# Designing a minibinder for a putative pre-16S rRNA nuclease

The target is a putative pre-16S rRNA nuclease from Clostridia.

Target sequence: MKRFLGIDYGDARTGIAITDALGITAQGLETINNKGSDKIILKRLDELFSQYDVDTIVIGRPINMNGTESERTETTDKFIHKLKCKYNNMKIEIIDERLTTVAAHKTMNFLDVNKYKKKNIVDTISAVYILETYLNKMKNS

Starting binder: SENEDILRFLQDEADSLMRDMAETRRKIEAAKGKDADRVRDLEERLESLEIMLRVVLMFMDNIRAQ

Here is the predicted structure of the unmutated complex.
């Protein structure tokens, strides 16, 4: 019935994951090559929301491991604000990424350096992780 | 091949996650009965590692099925 959509926001590339129609399992959907433009992300999200019945956006919020905020935190917070303003009828859930493992970050760096053709699919690992983390919290709450 | 290289990398990440999980379990046992806040924080970390491992394994399976 209703799907959840996971976002791993980045200034150059943004990962997208989505649940099945029952909101039970997550899968990678795509990577948006936004090239520093939040407008490219928002336009693509408009297209995705016309295709899928989404009622909840789940987005990762990067925080330093010591709990302090970074430049990435600030740019992500600005993007989250844009999401809230544009999609004011949707729930927006935030996942604290300081608990994200170093492995997720290493995978993204590996794919960037090696320019593998399948990188769009594997780049969604963090987005799937973000969405699965939210689904796990719902089961345990 | 590209798939073999990606699978090798993901396997290395899965192995690293399993090592981190084992270390986290040891830290939980050491903190049990002594520092409840520490145990809670470590249990949250273990849960995050378990979720990430499942995600990595799922992507490996998807690549193998191609």
């Amino acid at each position: 019935m209703k799907r959840f959509l996971g976002i791993d926001y980045g200034d150059a590339r943004t990962g997208i994951a989505i649940t099945d129609a029952l909101g039970i399992t997550a899968q990678g959907l795509e990577t948006i090559n936004n090239k520093g433009s939040d407008k490219i992300i928002l336009k693509r999200l408009d297209e995705l929301f016309s295709q899928y019945d989404v009622d909840t956006i789940v987005i990762g919020r990067p925080i330093n491991m010591n709990g302090t905020e970074s430049e990435r935190t600030e740019t992500t917070d600005k993007f989250i604000h844009k999401l809230k303003c544009k999609y004011n009828n949707m729930k927006i859930e935030i996942i604290d990424e300081r608990l994200t493992t170093v492995a997720a970050h290493k995978t993204m760096n590996f794919l960037d350096v090696n320019k593998y053709k399948k990188k769009n699919i594997v780049d969604t690992i963090s987005a799937v992780y973000i969405l699965e983390t939210y689904l796990n919290k719902m089961k345990n709450s | 091949s590209e798939n073999e290289d990606i699978l090798r990398f993901l396997q290395d990440e899965a192995d690293s996650l399993m090592r981190d999980m084992a270390e986290t379990r040891r830290k939980i046992e050491a903190a049990k009965g002594k520092d409840a806040d520490r145990v809670r924080d470590l249990e949250e970390r273990l849960e995050s590692l378990e979720i990430m491992l499942r995600v990595v394994l799922m992507f490996m399976d998807n690549i193998r099925a191609q």

Every structure and binding outcome here is a computer prediction, and none has been measured.

## Contacts along the two binder helices

Round 1: What do Glu2Gln, Glu47Ser, Ser48Glu and Ile63Ala do together? On helix 1, Glu2 meets the target's Tyr116, Lys117 and Lys118. On helix 2, Glu47 hydrogen-bonds to target Asn136 and Asn140, while Ser48 and Ile63 only graze the surface.

Prediction: The set is strongly disfavored by the calculation, so the starting binder remains the parent sequence, the design the next swaps are made on. Glu48 reaches target Leu99, but Gln2 keeps only Tyr116 and Ser47 only Asn136. Lost hydrogen bonds may contribute, though no swap can be singled out.

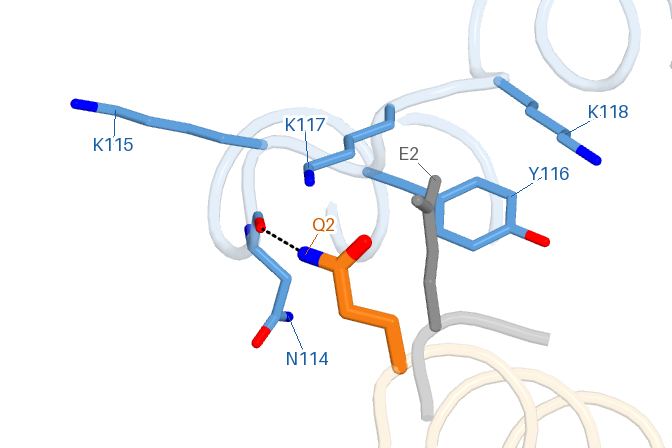
Glu2Gln near target Tyr116, Lys117 and Lys118, with the old side chain gray, the new one orange and target residues blue. Each close-up shows one of several predicted models, with close polar atoms joined by dashes; the text counts only contacts that most of the models share.

Round 2: How does the binder fare with Glu13Trp, Arg45Phe, Ser48Arg and Ile63Tyr? Glu13 brushes the target's Ala103 and Lys106, Ser48 its Tyr129 and Ile63 its Val122. Arg45 has no lasting partner.

Prediction: These swaps are predicted to strengthen binding, and all enter the parent sequence. The binder repositions, with Trp13 against target Ala103, Val122 and Ile125, Phe45 against Met65 and Leu99, and Tyr63 against Ile121. Arg48 hydrogen-bonds to the backbone of target Asp96. Larger side chains probably cover greasy surface that was underused, but the credit belongs to the group.

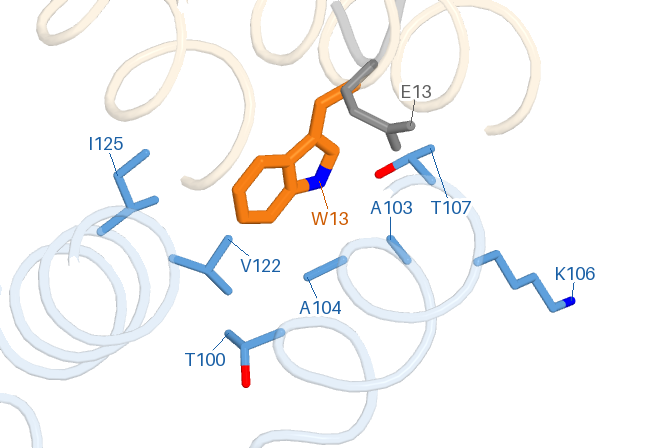
Glu13Trp among target Ala103, Lys106, Thr107, Val122 and Ile125.

Round 3: What about Ser16Glu? Ser16, on helix 1, makes no consistent contact with the target.

Prediction: The swap is expected to help and is carried forward. Glu16 forms a salt bridge with target Lys106, and the binder's Ile6 and Phe9 gain contact with target Phe110, although a few other contacts fade. Glutamate likely supplies the reach and negative charge that serine lacks.

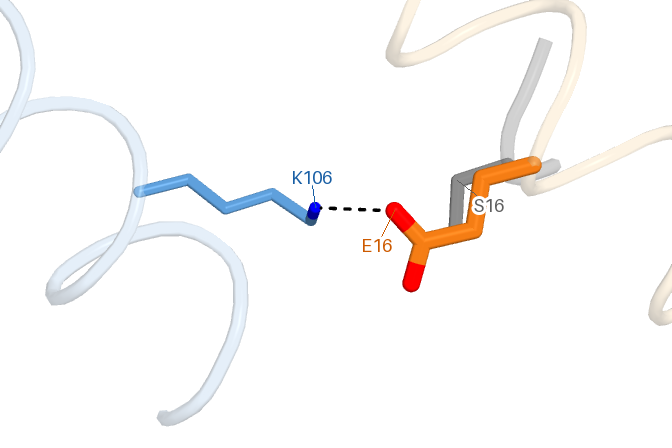
Ser16Glu beside target Lys106.

## Around the aromatic side chains

Round 4: What happens with Leu10Tyr and Trp13Arg? Leu10 skims the target's Ile125, while Trp13 now rests against its Ala103, Lys106, Thr107 and Ile125.

Prediction: The pair is predicted to destabilize the complex severely and is dropped. No reliable binding arrangement emerges, so there are no new contacts to read. Arginine may suit this largely nonpolar site poorly, especially beside a lysine, and tyrosine could add crowding.

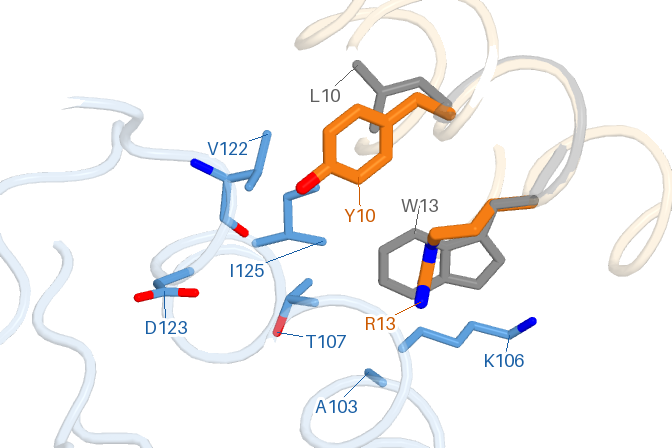
Trp13Arg and Leu10Tyr overlaid on the parent's pose, near target Ala103, Lys106, Val122 and Ile125.

Round 5: Where do Phe9Asn, Trp13Leu, Val55Phe and Phe59Tyr lead? Phe9 and Trp13 share the target's Lys106 and Thr107, with Phe9 also on Phe110. On helix 2, Val55 touches target Val128, Tyr129 and Glu132, and Phe59 touches Ile121, Ile125 and Val128.

Prediction: The combination is computed to be highly unfavorable, and the parent stands. The binder cannot be placed with confidence. Removing rings from one helix while adding bulk to the other plausibly spoils the fit.

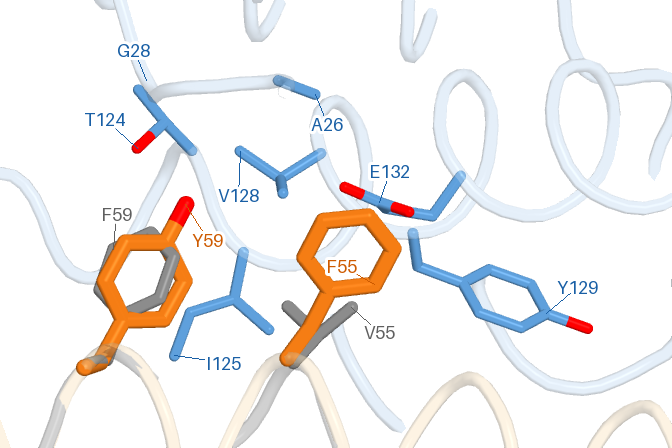
Phe59Tyr and Val55Phe overlaid on the parent's pose, near target Thr124, Ile125, Val128 and Glu132.

## Helix 1 and its partners across the interface

Round 6: Does Glu2Asp make a difference? In the current parent, Glu2 has only a glancing contact with the target's Lys117.

Prediction: Computed binding is essentially unchanged, and Glu2 stays. Asp2 leans on target Tyr116 and makes a backbone hydrogen bond with it, while the binder's Phe45 loses target Arg98. These changes may offset each other, or simply matter little.

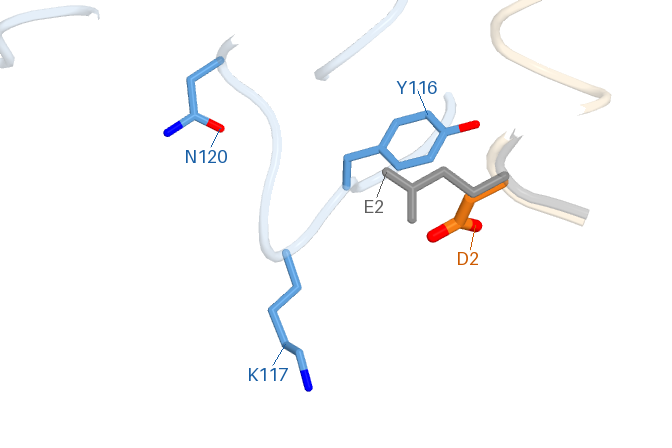
Glu2Asp near target Tyr116, Lys117 and Asn120.

Round 7: And Ile6Met? Ile6 lies against the target's Phe110.

Prediction: The swap is neither favored nor disfavored by the calculation and is not kept. Met6 holds Phe110 and extends to target Val122. One nonpolar side chain seems to serve about as well as the other.

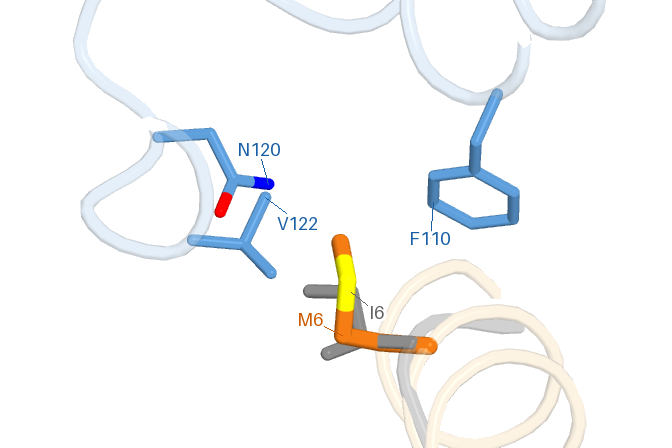
Ile6Met near target Phe110, Asn120 and Val122.

Round 8: What comes of Glu2Arg, Ile6Gln, Val55Pro and Phe59Tyr? Glu2 grazes the target's Lys117 and Ile6 touches its Phe110, while Val55 and Phe59 flank its Val128.

Prediction: Binding is predicted to weaken sharply, so the set is discarded. Gln6 gives up Phe110, and Pro55 touches target Ile125 and Val128 but loses Tyr129 and Glu132. Tyr59 gains a hydrogen bond to target Thr124 but leaves Val128. Proline tends to disrupt helices, making it one suspect among several.

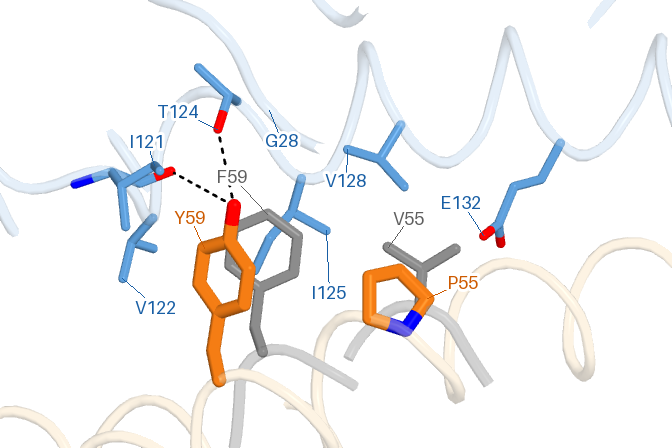
Phe59Tyr and Val55Pro near target Ile121, Thr124, Ile125 and Val128.

Round 9: What if Ile6Met comes with Trp13Glu? Ile6 contacts the target's Phe110, and Trp13 spans its Ala103, Lys106, Thr107 and Ile125.

Prediction: This is expected to hurt badly, and neither swap is adopted. The binder settles differently, with Glu13 hydrogen-bonding to target His105, Met6 moving to Lys117 and Lys118, and Phe9 losing its usual partners. Because Ile6Met alone was neutral, the likely cause is replacing tryptophan's broad ring with a small charged group.

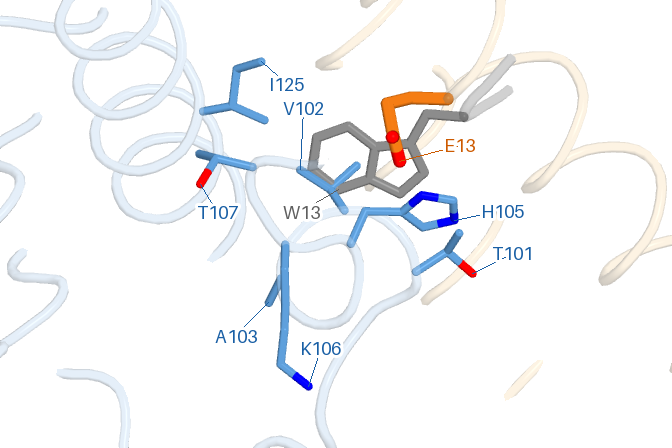
Trp13Glu near target Ala103, His105, Lys106 and Ile125.

Round 10: What does Asp12Glu change? Asp12 sits on helix 1 without a regular target partner.

Prediction: The computed effect is negligible, and the parent keeps Asp12. Glu12 finds no partner either, so a longer side chain with the same charge apparently has nothing to act on.

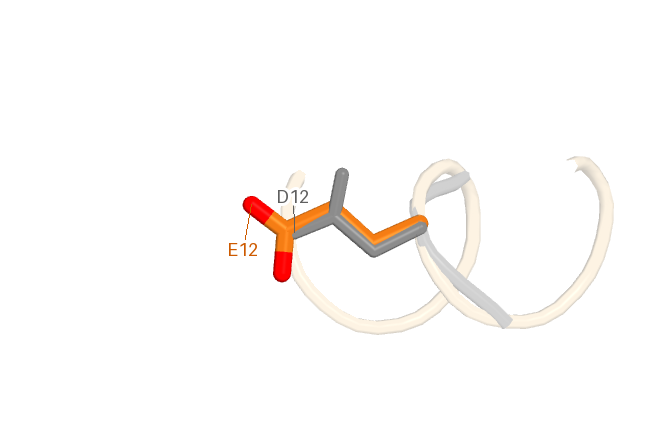
Asp12Glu, with no target residue close enough to be drawn.

Round 11: How do Glu2Lys and Leu49Met fare? Glu2 brushes the target's Lys117, and Leu49, on helix 2, rests on its Leu99.

Prediction: The complex is predicted to be about as stable as before, and the parent is unchanged. Lys2 lies against target Tyr116, and Met49 preserves the Leu99 contact. This suggests that charge at position 2 matters little in this parent, and that methionine can do leucine's job at 49.

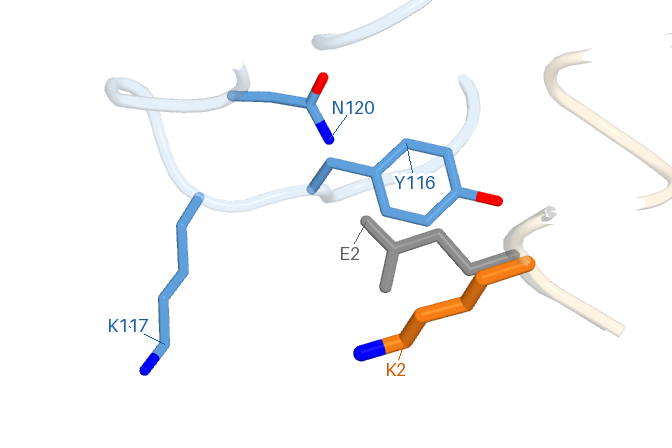
Glu2Lys near target Tyr116, Lys117 and Asn120.

## Toward the two ends of the binder

Round 12: What follows from Val55Tyr and Tyr63Leu? Val55 sits against the target's Val128, Tyr129 and Glu132, and Tyr63 now touches its Val122.

Prediction: The calculation heavily disfavors the pair, which is set aside. Tyr55 hydrogen-bonds to Glu132 but loses Tyr129, and Leu63 only skims target Lys118. The binder's Glu47 and Ile51 also shed contacts, hinting that a ring at 55 pushes helix 2 away, though that swap is not tested alone.

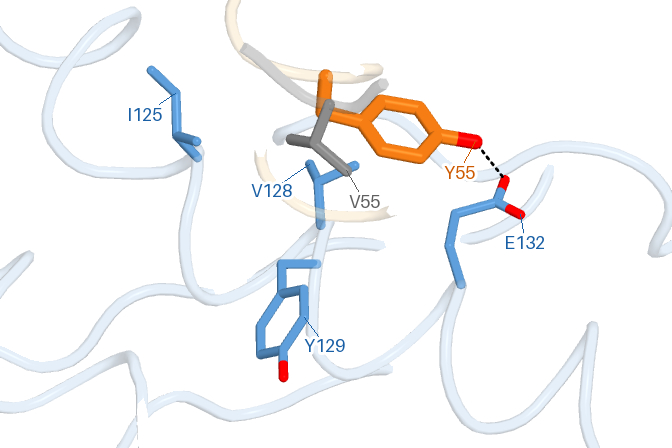
Val55Tyr among target Ile125, Val128, Tyr129 and Glu132.

Round 13: What about Ile6Thr with Tyr63Ile, which restores the starting residue at 63? Ile6 touches the target's Phe110, and Tyr63 its Val122.

Prediction: The pair is computed to be favorable and joins the parent sequence. Thr6 retains Phe110 and hydrogen-bonds to target Asn120, as the binder's Glu2 now does too. Ile63 has no lasting contact, but the binder's Leu10 picks up Val122. Threonine's methyl and hydroxyl plausibly suit a spot between a ring and an amide, although either swap could account for the gain.

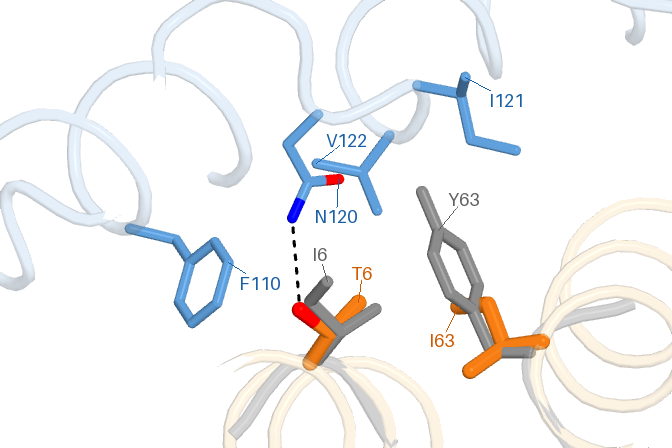
Ile6Thr and Tyr63Ile near target Phe110, Asn120, Ile121 and Val122.

Round 14: Does Asp5Gln matter? Asp5 touches the target's Phe110 and Tyr116 and hydrogen-bonds to the latter.

Prediction: The swap is expected neither to help nor to hurt, so Asp5 remains. Gln5 no longer meets Phe110 but keeps the hydrogen bond to Tyr116, which evidently needs no negative charge.

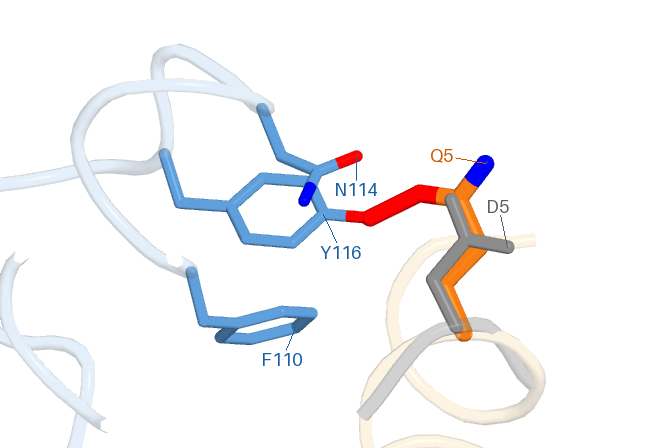
Asp5Gln near target Phe110, Asn114 and Tyr116.

## Across the binding face

Round 15: How does the design respond to Glu2Asp, Leu10Asn, Glu16Gln and Phe45Glu? Glu2 contacts the target's Tyr116 and Asn120, Leu10 its Val122, Glu16 its Lys106, and Phe45 its Met65, Arg98 and Leu99.

Prediction: These swaps are predicted to weaken binding drastically and are left out. No dependable complex is modelled. Glu2Asp was neutral in an earlier parent, so suspicion falls on making greasy side chains polar and removing the salt bridge's negative charge.

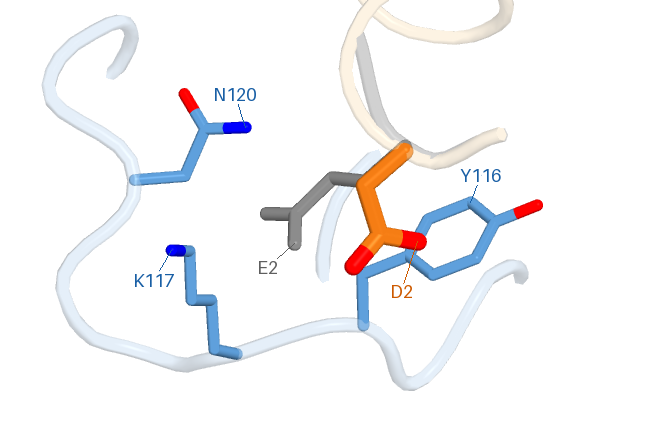
Glu2Asp overlaid on the parent's pose, near target Tyr116, Lys117 and Asn120.

Round 16: What do Thr6Met and Trp13Glu do? Thr6 engages the target's Phe110 and Asn120, and Trp13 its Ala103, Lys106, Thr107 and Ile125.

Prediction: The complex is predicted to be greatly destabilized, and the parent is retained. The binder moves, taking Met6 to target Lys118 and Ile121 and leaving Glu13 in faint contact with Phe110 and Asn114. As in round 9, losing tryptophan probably unseats helix 1, and here the hydrogen bonds to Asn120 go too.

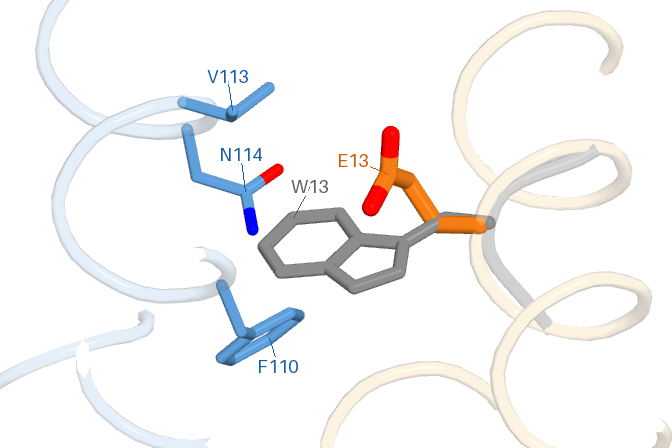
Trp13Glu near target Phe110, Val113 and Asn114, with the old binder overlaid on the new pose.

Round 17: What is the effect of Glu2Arg, Phe9Glu, Leu49Gln and Phe59Ile? Glu2 meets the target's Tyr116 and Asn120, Phe9 its Lys106, Thr107 and Phe110, and Leu49 its Leu99. Phe59 covers target Ile121, Val122, Ile125 and Val128.

Prediction: The set is computed to be very unfavorable and is not carried forward. The binder's position becomes too uncertain to assign contacts. Losing nonpolar surface on both helices is a plausible cause, but individual effects cannot be separated.

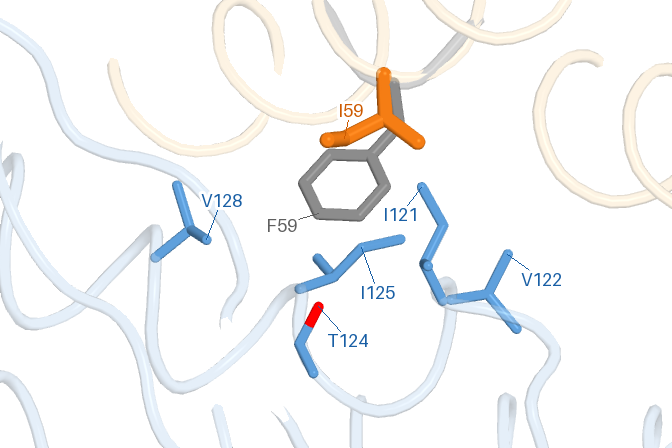
Phe59Ile overlaid on the parent's pose, near target Ile121, Val122, Ile125 and Val128.

## What this target wants from a binder

The best design is the parent from round 13, carrying Ile6Thr, Glu13Trp, Ser16Glu, Arg45Phe and Ser48Arg. Its interface is modelled with confidence, and it is predicted to bind far better than the starting binder.

Final binder: SENEDTLRFLQDWADELMRDMAETRRKIEAAKGKDADRVRDLEEFLERLEIMLRVVLMFMDNIRAQ

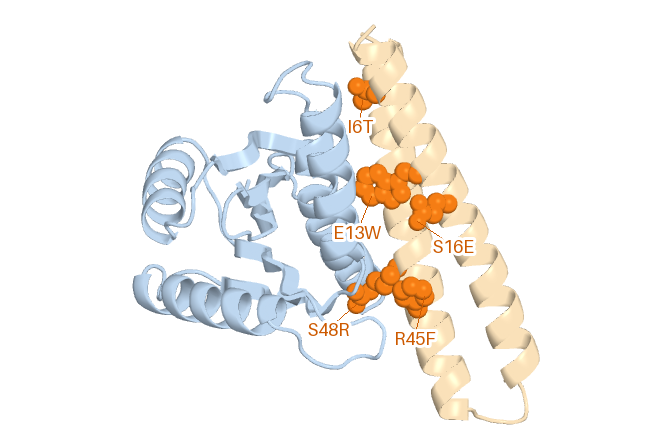
The whole final complex, with the target pale blue, the binder pale orange and side chains that differ from the start as orange spheres.

The predictions favor a broad nonpolar face. On binder helix 1, that means a large aromatic at 13 over target Ala103 and Ile125, supported by Phe9 against Phe110 and Leu10 against Val122. On helix 2, Phe45, Leu49 and Met52 surround target Leu99, while Ile51, compact Val55 and Phe59 follow the target helix from Asn136 back to Ile121. Trp13 has the clearest support, and the case for the others rests on contacts and combined swaps.

Around that face, the predictions favor polar side chains that reach a partner. Glu16 opposite target Lys106 is the one gain traced to a single swap. The favored design also pairs Thr6 with target Asn120, Asp41 with Arg98, Glu47 with Asn136, and Arg48 with the Asp96 backbone. Binder positions 2, 5 and 12 appear to tolerate other polar residues.

The calculations argue against replacing Trp13 with a charged residue. They also disfavor combinations that make positions 9, 10, 45 or 49 polar, put an aromatic or proline at 55, or replace Phe59, even when a new hydrogen bond appears in return.